Interviewer: What surface of the target does the binder cover?

Designer: An exposed β-strand and the helix beside it, on a transcriptional regulator of the Lrp/AsnC family from Pseudomonadota. The structures and binding effects we discuss may be plausible, but all are computed rather than measured.

Interviewer: Here is the target sequence: MDDLDRKLIAQLRLDGRMPVAMLAAKLDVSRGTIQKRLDKLINSNAIRGFTVRTREEIDTNILRAMMNIKTSGKKPAAIIKALNGLPEVVALYTTNGVWDYVAELRAETLADFDRVLREVRSIDGVATTETSLLLGSV

And here is the starting design, a 68-residue minibinder: MSKERIREIIRELLELPPFKGAEDVVEDLEDKEILSIKIRFDKENGVRLDIEYLDKGGRPSILRLKNQ

Modelled complex:
């Protein structure tokens, strides 16, 4: 990841719909360079995707939660891969303390939320979870 | 999140297989302020739903429901 890649990502964080022509002009490179770098970043999973930010009332049915996860300590790479493979896991963090991971969950329905909890429980090496629904921001 | 939406979520949680059969709990919480909703799992004890609320005296209290 070089300086151009970082600048490209920074611009896309502000406006994910910025046209390639405008990115090229802002970053003082060719359109072809922008397209090649963007393709590289997407194909390498450095850019995992694009999303929208909405007002809370548009997302009133979305269930958000934080899940604390304790593992047996074996095969951490396999556990991380399984957790990141769940679309409802929007962020995954390691922690220092009694929990090994914290996952941020976002589910569109309670049925999907329940399915995700069941799938995490079934991951070989997951011993304990504690999931707190996020009822509001302060 | 509105009080009504939180109560709807609790009702829906209680309809899921781990907690089915405890639906009357929603009526016990009807006039209570809900502070947290937690779902805990461990291999020894299974799945538990913890609902923290303020009782009539304004004190935190907790309702714990284990899977049937």
């Amino acid at each position: 990841m070089d300086d151009l890649d970082r600048k490209l990502i920074a611009q896309l964080r502000l406006d994910g719909r910025m046209p390639v022509a405008m990115l090229a002009a802002k970053l003082d490179v060719s359109r072809g360079t922008i397209q090649k770098r963007l393709d590289k970043l997407i194909n390498s999973n450095a850019i995992r995707g694009f999303t929208v930010r909405t007002r809370e009332e548009i997302d009133t049915n979305i269930l958000r939660a934080m899940m604390n996860i304790k593992t047996s300590g074996k095969k951490p790479a396999a556990i991380i891969k399984a957790l990141n493979g769940l679309p409802e896991v929007v962020a995954l963090y390691t922690t220092n303390g009694v929990w090994d991971y914290v996952a941020e969950l976002r589910a569109e329905t309670l049925a999907d939320f329940d399915r995700v909890l069941r799938e995490v429980r079934s991951i070989d090496g997951v011993a304990t979870t504690e999931t707190s629904l996020l009822l509001g921001s302060v | 999140m509105s009080k009504e939406r939180i109560r709807e979520i609790i009702r829906e949680l209680l309809e899921l297989p781990p907690f089915k059969g405890a639906e009357d709990v929603v009526e016990d919480l009807e006039d209570k302020e809900i502070l947290s909703i937690k779902i805990r799992f461990d291999k020894e004890n299974g799945v538990r739903l913890d609902i923290e609320y303020l009782d009539k005296g304004g004190r935190p209290s907790i309702l714990r429901l284990k899977n049937q």

How do they meet?

Designer: The binder's first strand and adjoining loop, from Ile37 to Lys43, form backbone hydrogen bonds along the target's Ala127 to Leu133. The binder's first helix lies across the target's Leu135, Leu63, Leu110 and Asp114.

Interviewer: The first trial changes the binder with E12R, L13D and I37V. How would you describe the impact on binding?

Designer: Strongly negative, most likely. The binder's Leu13 rests against the target's Leu110, whereas aspartate puts a negative charge near the target's Asp114, so repulsion is a plausible cause. Binder Arg12 only grazes Leu110, while Val37 preserves the contacts with target Leu133. We keep the starting design.

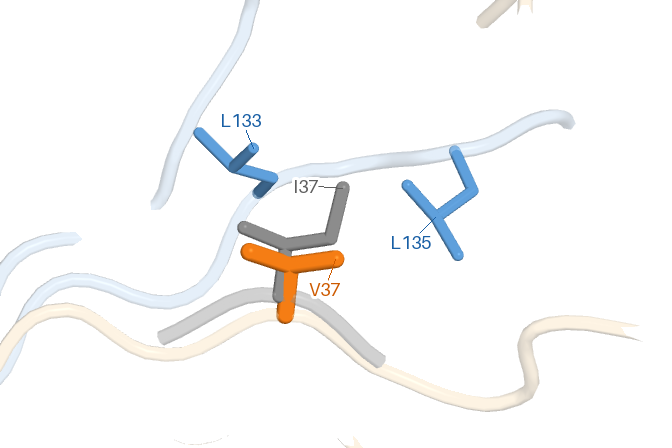
I37V near the target's Leu133 and Leu135, with the old side chain gray, the new one orange and target residues blue. Only one of the repeated predictions is pictured each time, with dashes for its possible hydrogen bonds; the text goes by what most predictions agree on, which may be fewer bonds.

Interviewer: Could R5E, L16Y and K38A give the binder a tighter hold?

Designer: No, a looser hold is predicted. In the binder's helix, Tyr16 still meets target Asp114 but gives up leucine's hydrophobic contact with target Leu110, and Glu5 loses an already faint touch. On the binder's strand, Ala38 is too short to lean on target Ser132 as lysine does.

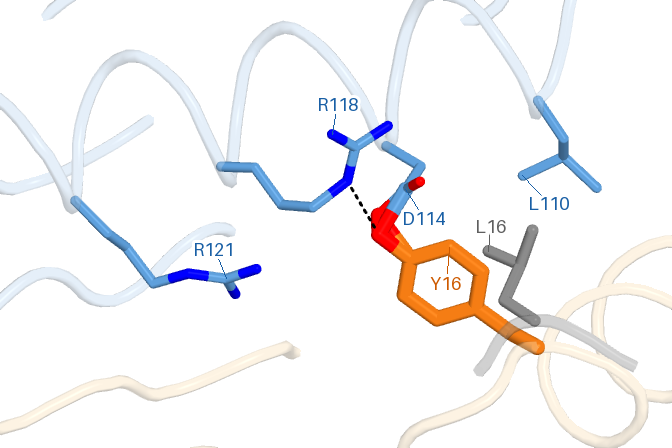
L16Y with the target's Leu110, Asp114, Arg118 and Arg121.

Interviewer: Would you keep the I9K, S36F and K38H variant or drop it?

Designer: Drop it; predicted binding suffers badly. The binder's Lys9 stays against target Leu63 and hydrogen-bonds to the backbone of target Thr60. Binder His38 hydrogen-bonds to target Ser132, while Phe36 finds no partner. But the binder's Glu12 and Leu13 both leave target Leu110, which may outweigh the new bonds.

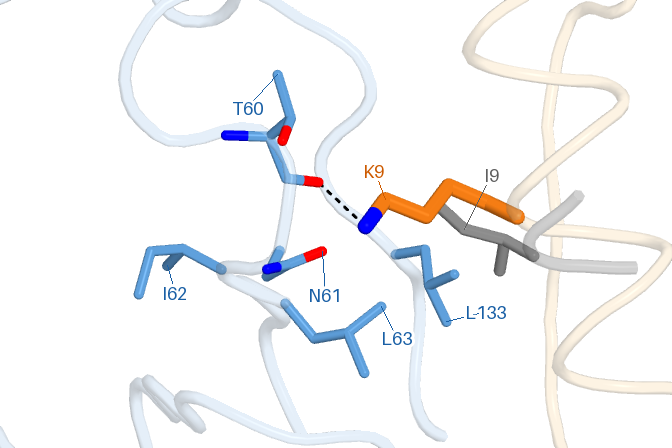
I9K with the target's Thr60, Asn61 and Leu63.

Interviewer: What impact do S36G, F41W and G57D have?

Designer: Positive, most likely. The binder's Phe41 lies against target Arg121. Tryptophan keeps that contact and the backbone bond to target Thr129, and its larger ring also covers the target's Val126, Ala127 and Thr128. Binder Lys38 shifts from target Ser132 into a salt bridge with target Glu130. Gly36 and Asp57 offer the target little, so I suspect the tryptophan, though it isn't tested alone. All three mutations carry forward in the best design so far.

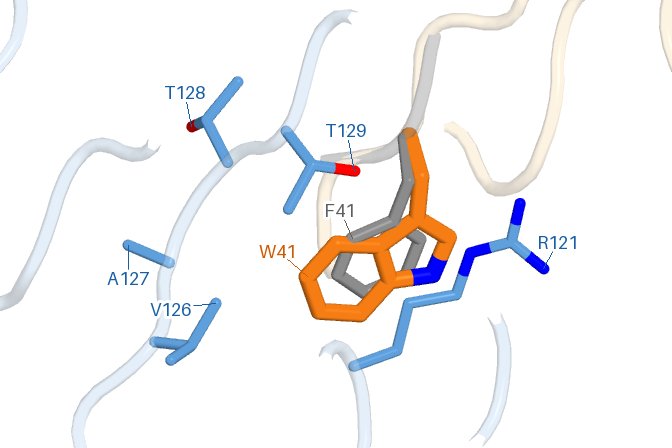
F41W with the target's Arg121, Val126, Ala127, Thr128 and Thr129.

Interviewer: Could I6L, E12R and G36N tighten that design's hold?

Designer: No, the modelled hold is looser. The binder's Leu6 still meets target Leu135, Asn36 brushes it as glycine does, and Arg12 remains on target Leu110. The visible loss is the salt bridge from binder Lys38 to target Glu130, but the contacts don't reveal which mutation disturbs it.

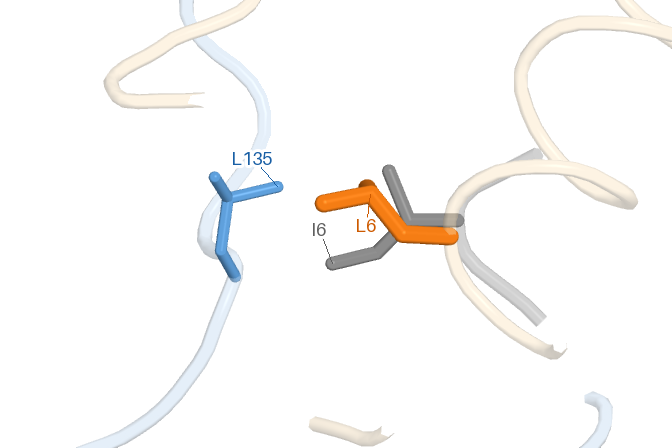
I6L beside the target's Leu135.

Interviewer: Keep or drop K20R, D31G and R40L?

Designer: Either way; predicted binding hardly shifts. Binder positions 20 and 31 sit in loops with no lasting target contact. On the binder's strand, Leu40 replaces arginine's salt bridge to target Glu130 with simple side-chain packing, suggesting that this bridge is dispensable. The best design so far stands.

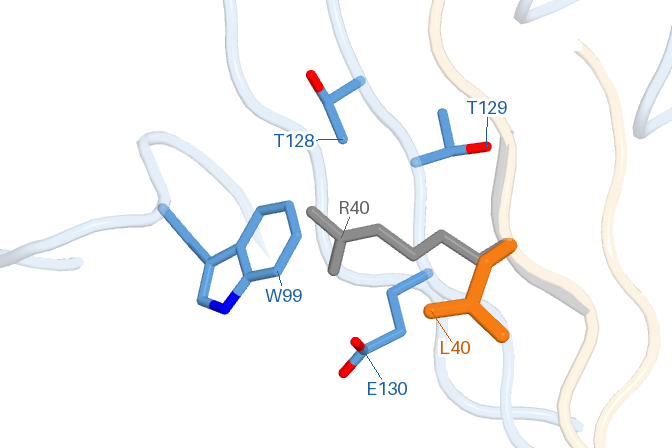
R40L with the target's Trp99, Thr128, Thr129 and Glu130.

Interviewer: How would you describe the impact of I9D, E12D and D42E?

Designer: Negative, most likely. The binder's Ile9 gives target Leu63 a hydrophobic partner, while the short, charged aspartate hardly reaches it. Binder Asp12 stays on target Leu110, but Glu42 slips off target Thr128. The binder's Met1 also loses its backbone bond to target Leu135, so several losses could contribute.

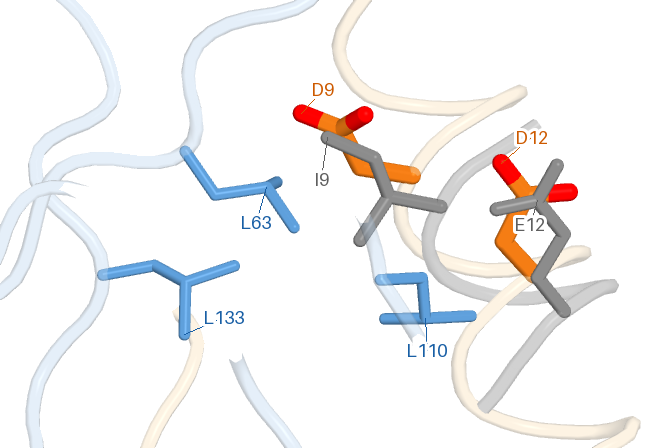
I9D and E12D with the target's Leu63, Leu110 and Leu133.

Interviewer: Could E12F, I39F and W41L give a tighter hold?

Designer: No, I expect a looser one. The binder's Phe12 adds contact with target Asp114, but Leu13 leaves target Leu110. On the binder's strand, Phe39 keeps target Leu117 and loses Phe113, while Leu41 keeps target Arg121 and uncovers Val126, Ala127 and Thr128. The backbone bonds at both positions survive, which suggests that side-chain fit matters beyond strand pairing.

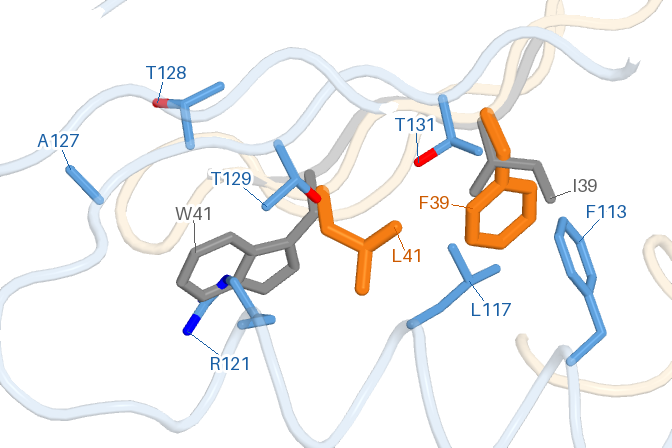
W41L and I39F with the target's Phe113, Leu117, Arg121, Ala127 and Thr128.

Interviewer: Would you keep R5N, I39M and K43L?

Designer: Drop them; computed binding suffers. Binder positions 5 and 43 are marginal to the interface before and after. The clearer change is binder Met39, which holds target Leu117 but misses Phe113. Branched isoleucine may fill the space between those hydrophobic residues better than a flexible, unbranched chain.

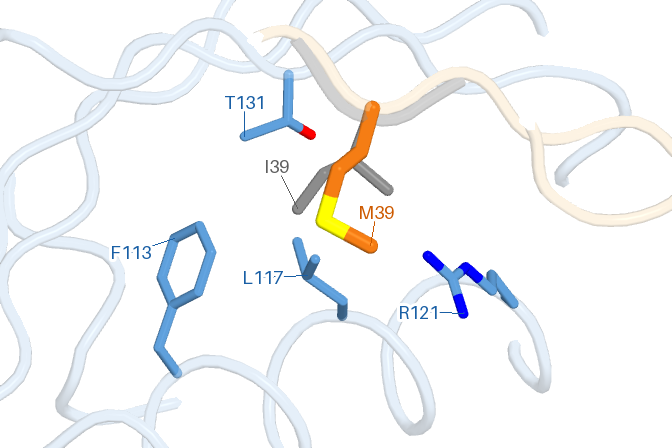
I39M with the target's Phe113, Leu117, Arg121 and Thr131.

Interviewer: And the impact of E12Q, I37L and R40K?

Designer: Negligible, most likely, so they aren't carried forward. The binder's Gln12 stays against target Leu110, and Leu37 retains isoleucine's packing and backbone bond with target Leu133. Binder Lys40 lies against target Glu130 without a salt bridge, again suggesting that position 40 can manage without one.

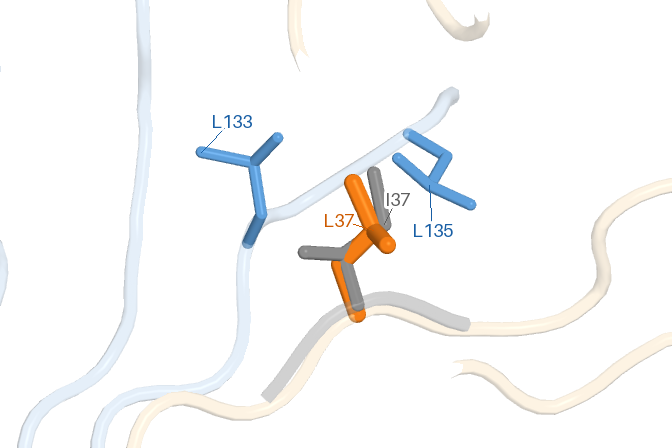
I37L with the target's Leu133 and Leu135.

Interviewer: Could I6L, K38Y and D42N strengthen the hold?

Designer: No, it is predicted to weaken. The binder's Leu6 and Asn42 keep their target partners, Leu135 and Thr128. Binder Tyr38 settles against target Ser132 and, being neutral, cannot replace lysine's salt bridge to Glu130. Both trials with I6L lose that bridge, so I can't separate its loss from a poorer fit of leucine.

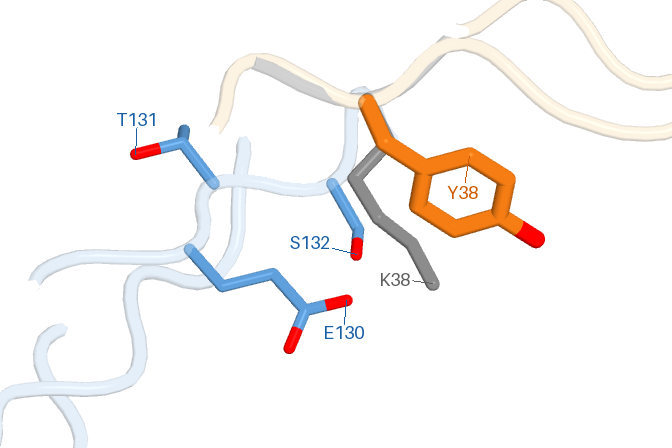
K38Y with the target's Glu130, Thr131 and Ser132.

Interviewer: Keep or drop M1F, L13T and I37M?

Designer: Drop them; predicted binding falls sharply. The binder's Phe1 gains packing with target Thr60 and Leu63 but loses a hydrogen bond to target Glu56, and Met37 preserves the contacts with target Leu133. The binder's smaller, polar Thr13 scarcely reaches target Leu110, and Ile39 loses target Phe113. Thinner hydrophobic coverage of that target helix may be the cost.

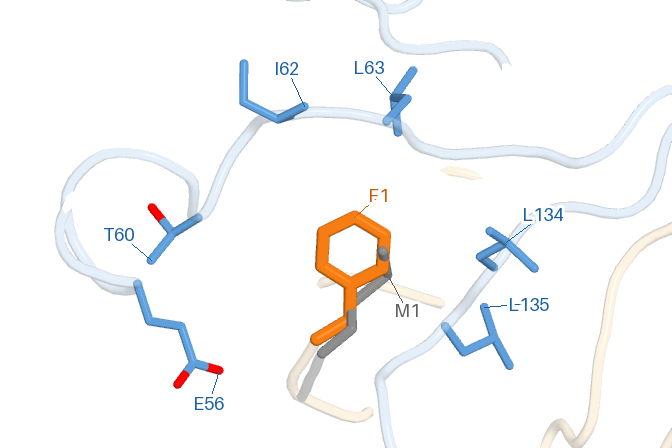
M1F with the target's Glu56, Thr60, Leu63 and Leu135.

Interviewer: What is the impact of L13E, G36M and K38A?

Designer: Negative, most likely. Like the earlier aspartate, binder Glu13 trades contact with target Leu110 for a negative charge near target Asp114. Binder Ala38 also gives up the salt bridge to target Glu130, while Met36 only skims target Leu135. Either loss could explain it.

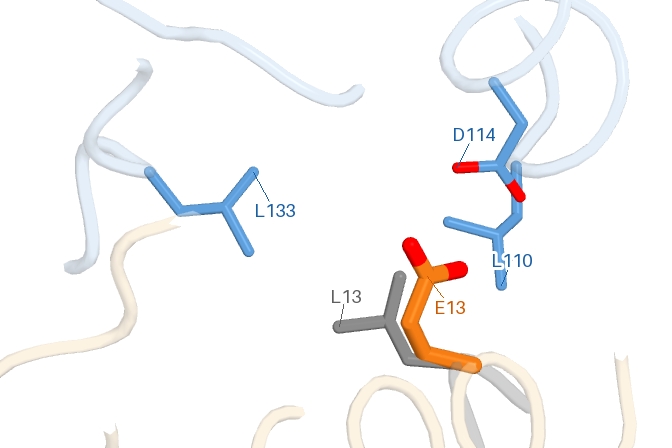
L13E with the target's Leu110, Asp114 and Leu133.

Interviewer: Could I6Y, I34V and I39M give a tighter hold?

Designer: No, the computed hold loosens. The binder's Tyr6 remains against target Leu135, while the shorter Val34 loses a faint touch there. Binder Met39 again keeps target Leu117 and misses Phe113. Seeing the same loss alongside different mutations strengthens the suspicion that methionine fits poorly.

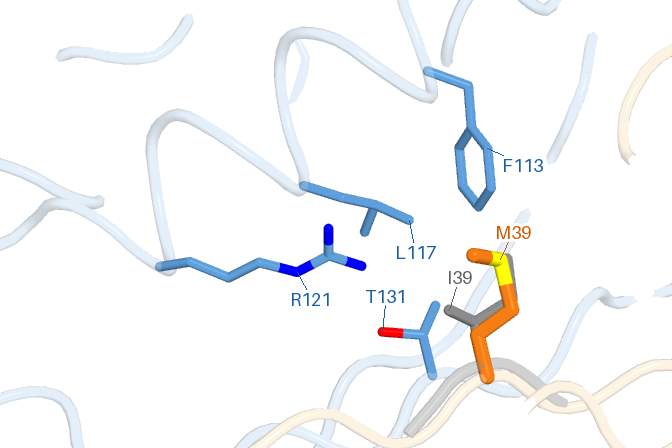
I39M with the target's Phe113, Leu117, Arg121 and Thr131.

Interviewer: Would you keep P17A, R40L and N67E?

Designer: Keep them; predicted binding improves, making this the best design so far. The binder's Leu40 again swaps a salt bridge for packing against target Glu130. Binder Ala17 and Glu67 sit in loops without steady target contact, but Leu16 gains contact with target Leu110. Replacing the rigid proline next door might let it settle. Since R40L is also in a trial with no predicted gain, I can't credit it alone.

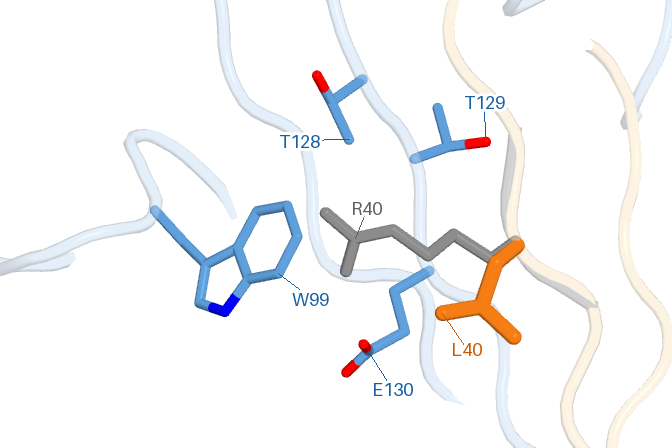
R40L with the target's Trp99, Thr128, Thr129 and Glu130.

Interviewer: How do F19Y, E27K and V47L affect binding?

Designer: Negligibly, most likely. Binder positions 19 and 27 stay clear of the target. Leu47, on the binder's second strand, reaches target Arg121 more fully than valine, and binder Lys43 regains a backbone bond to target Ala127. These added contacts bring no evident benefit, so the mutations are left behind.

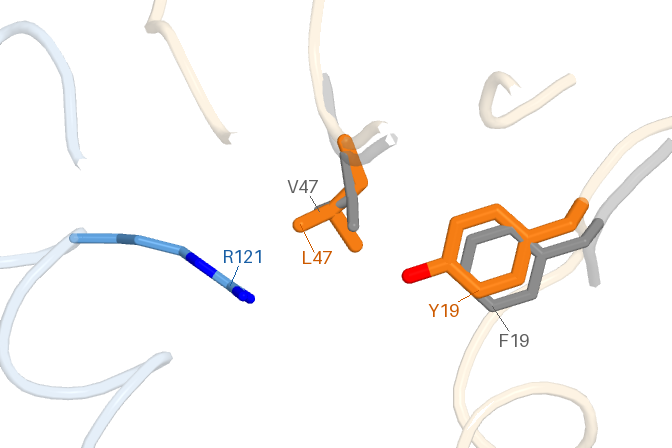
V47L and F19Y, shown with the target's Arg121.

Interviewer: Could R5E, E12G and I39L tighten the hold?

Designer: No, the predicted hold stays similar, and we don't adopt them. The binder's Glu5 is peripheral, and Gly12 gives up most contact with target Leu110, apparently at little cost. Binder Leu39 loses target Leu117 but keeps Phe113, the reverse of methionine and phenylalanine. That hints that Phe113 is the more important partner.

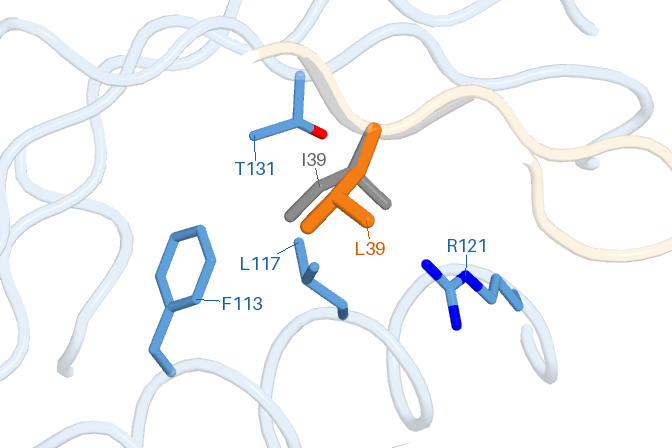
I39L with the target's Phe113, Leu117, Arg121 and Thr131.

Interviewer: Keep or drop I6F, I34Y and I37R?

Designer: Drop them; predicted binding is far worse. The binder's placement becomes too uncertain to describe new contacts. The original isoleucines lie against or near the target's Leu133 and Leu135, so adding larger rings and a charge could disrupt that hydrophobic patch, but this is only an inference.

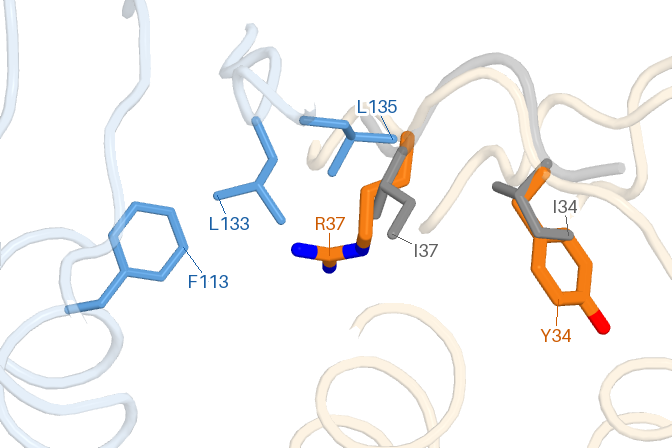
I37R and I34Y with the target's Phe113, Leu133 and Leu135.

Interviewer: Which design is best overall?

Designer: The one carrying S36G, F41W and G57D together with P17A, R40L and N67E. It is predicted to bind better than the start, with a confidently modelled interface.

Its sequence is: MSKERIREIIRELLELAPFKGAEDVVEDLEDKEILGIKILWDKENGVRLDIEYLDKDGRPSILRLKEQ

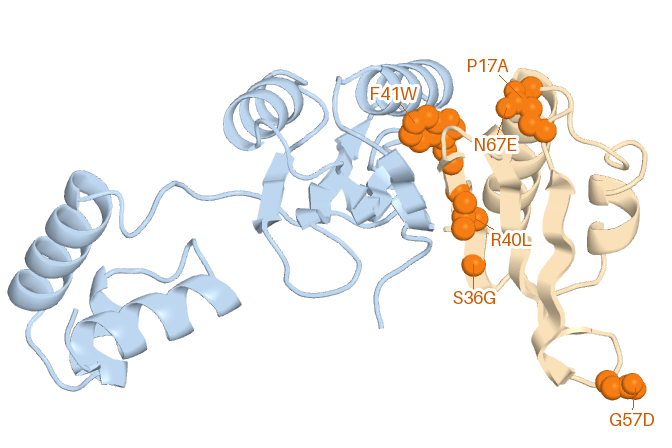
The final complex, with the target pale blue, the binder pale orange and side chains that differ from the start as orange spheres.

Interviewer: So what does this target want from a binder?

Designer: The predictions favor a strand paired with the target's exposed strand and backed by well-fitting hydrophobic side chains. On the binder, that means isoleucine or leucine at 37 against target Leu133, isoleucine or leucine at 39 to reach target Phe113, and tryptophan at 41 across target Arg121 and Val126 to Thr128. Binder Lys38 suits target Glu130, while position 40 needs no charge.

Along the binder's helix, they favor Ile6 against target Leu135, Ile9 against Leu63, and Leu13 and Leu16 against Leu110. Binder position 12 seems more forgiving. They argue against acidic residues at binder position 13, near target Asp114, against charges at 9 or 37, and against methionine or phenylalanine at 39. Because the mutations always come in groups, each of these preferences remains an inference.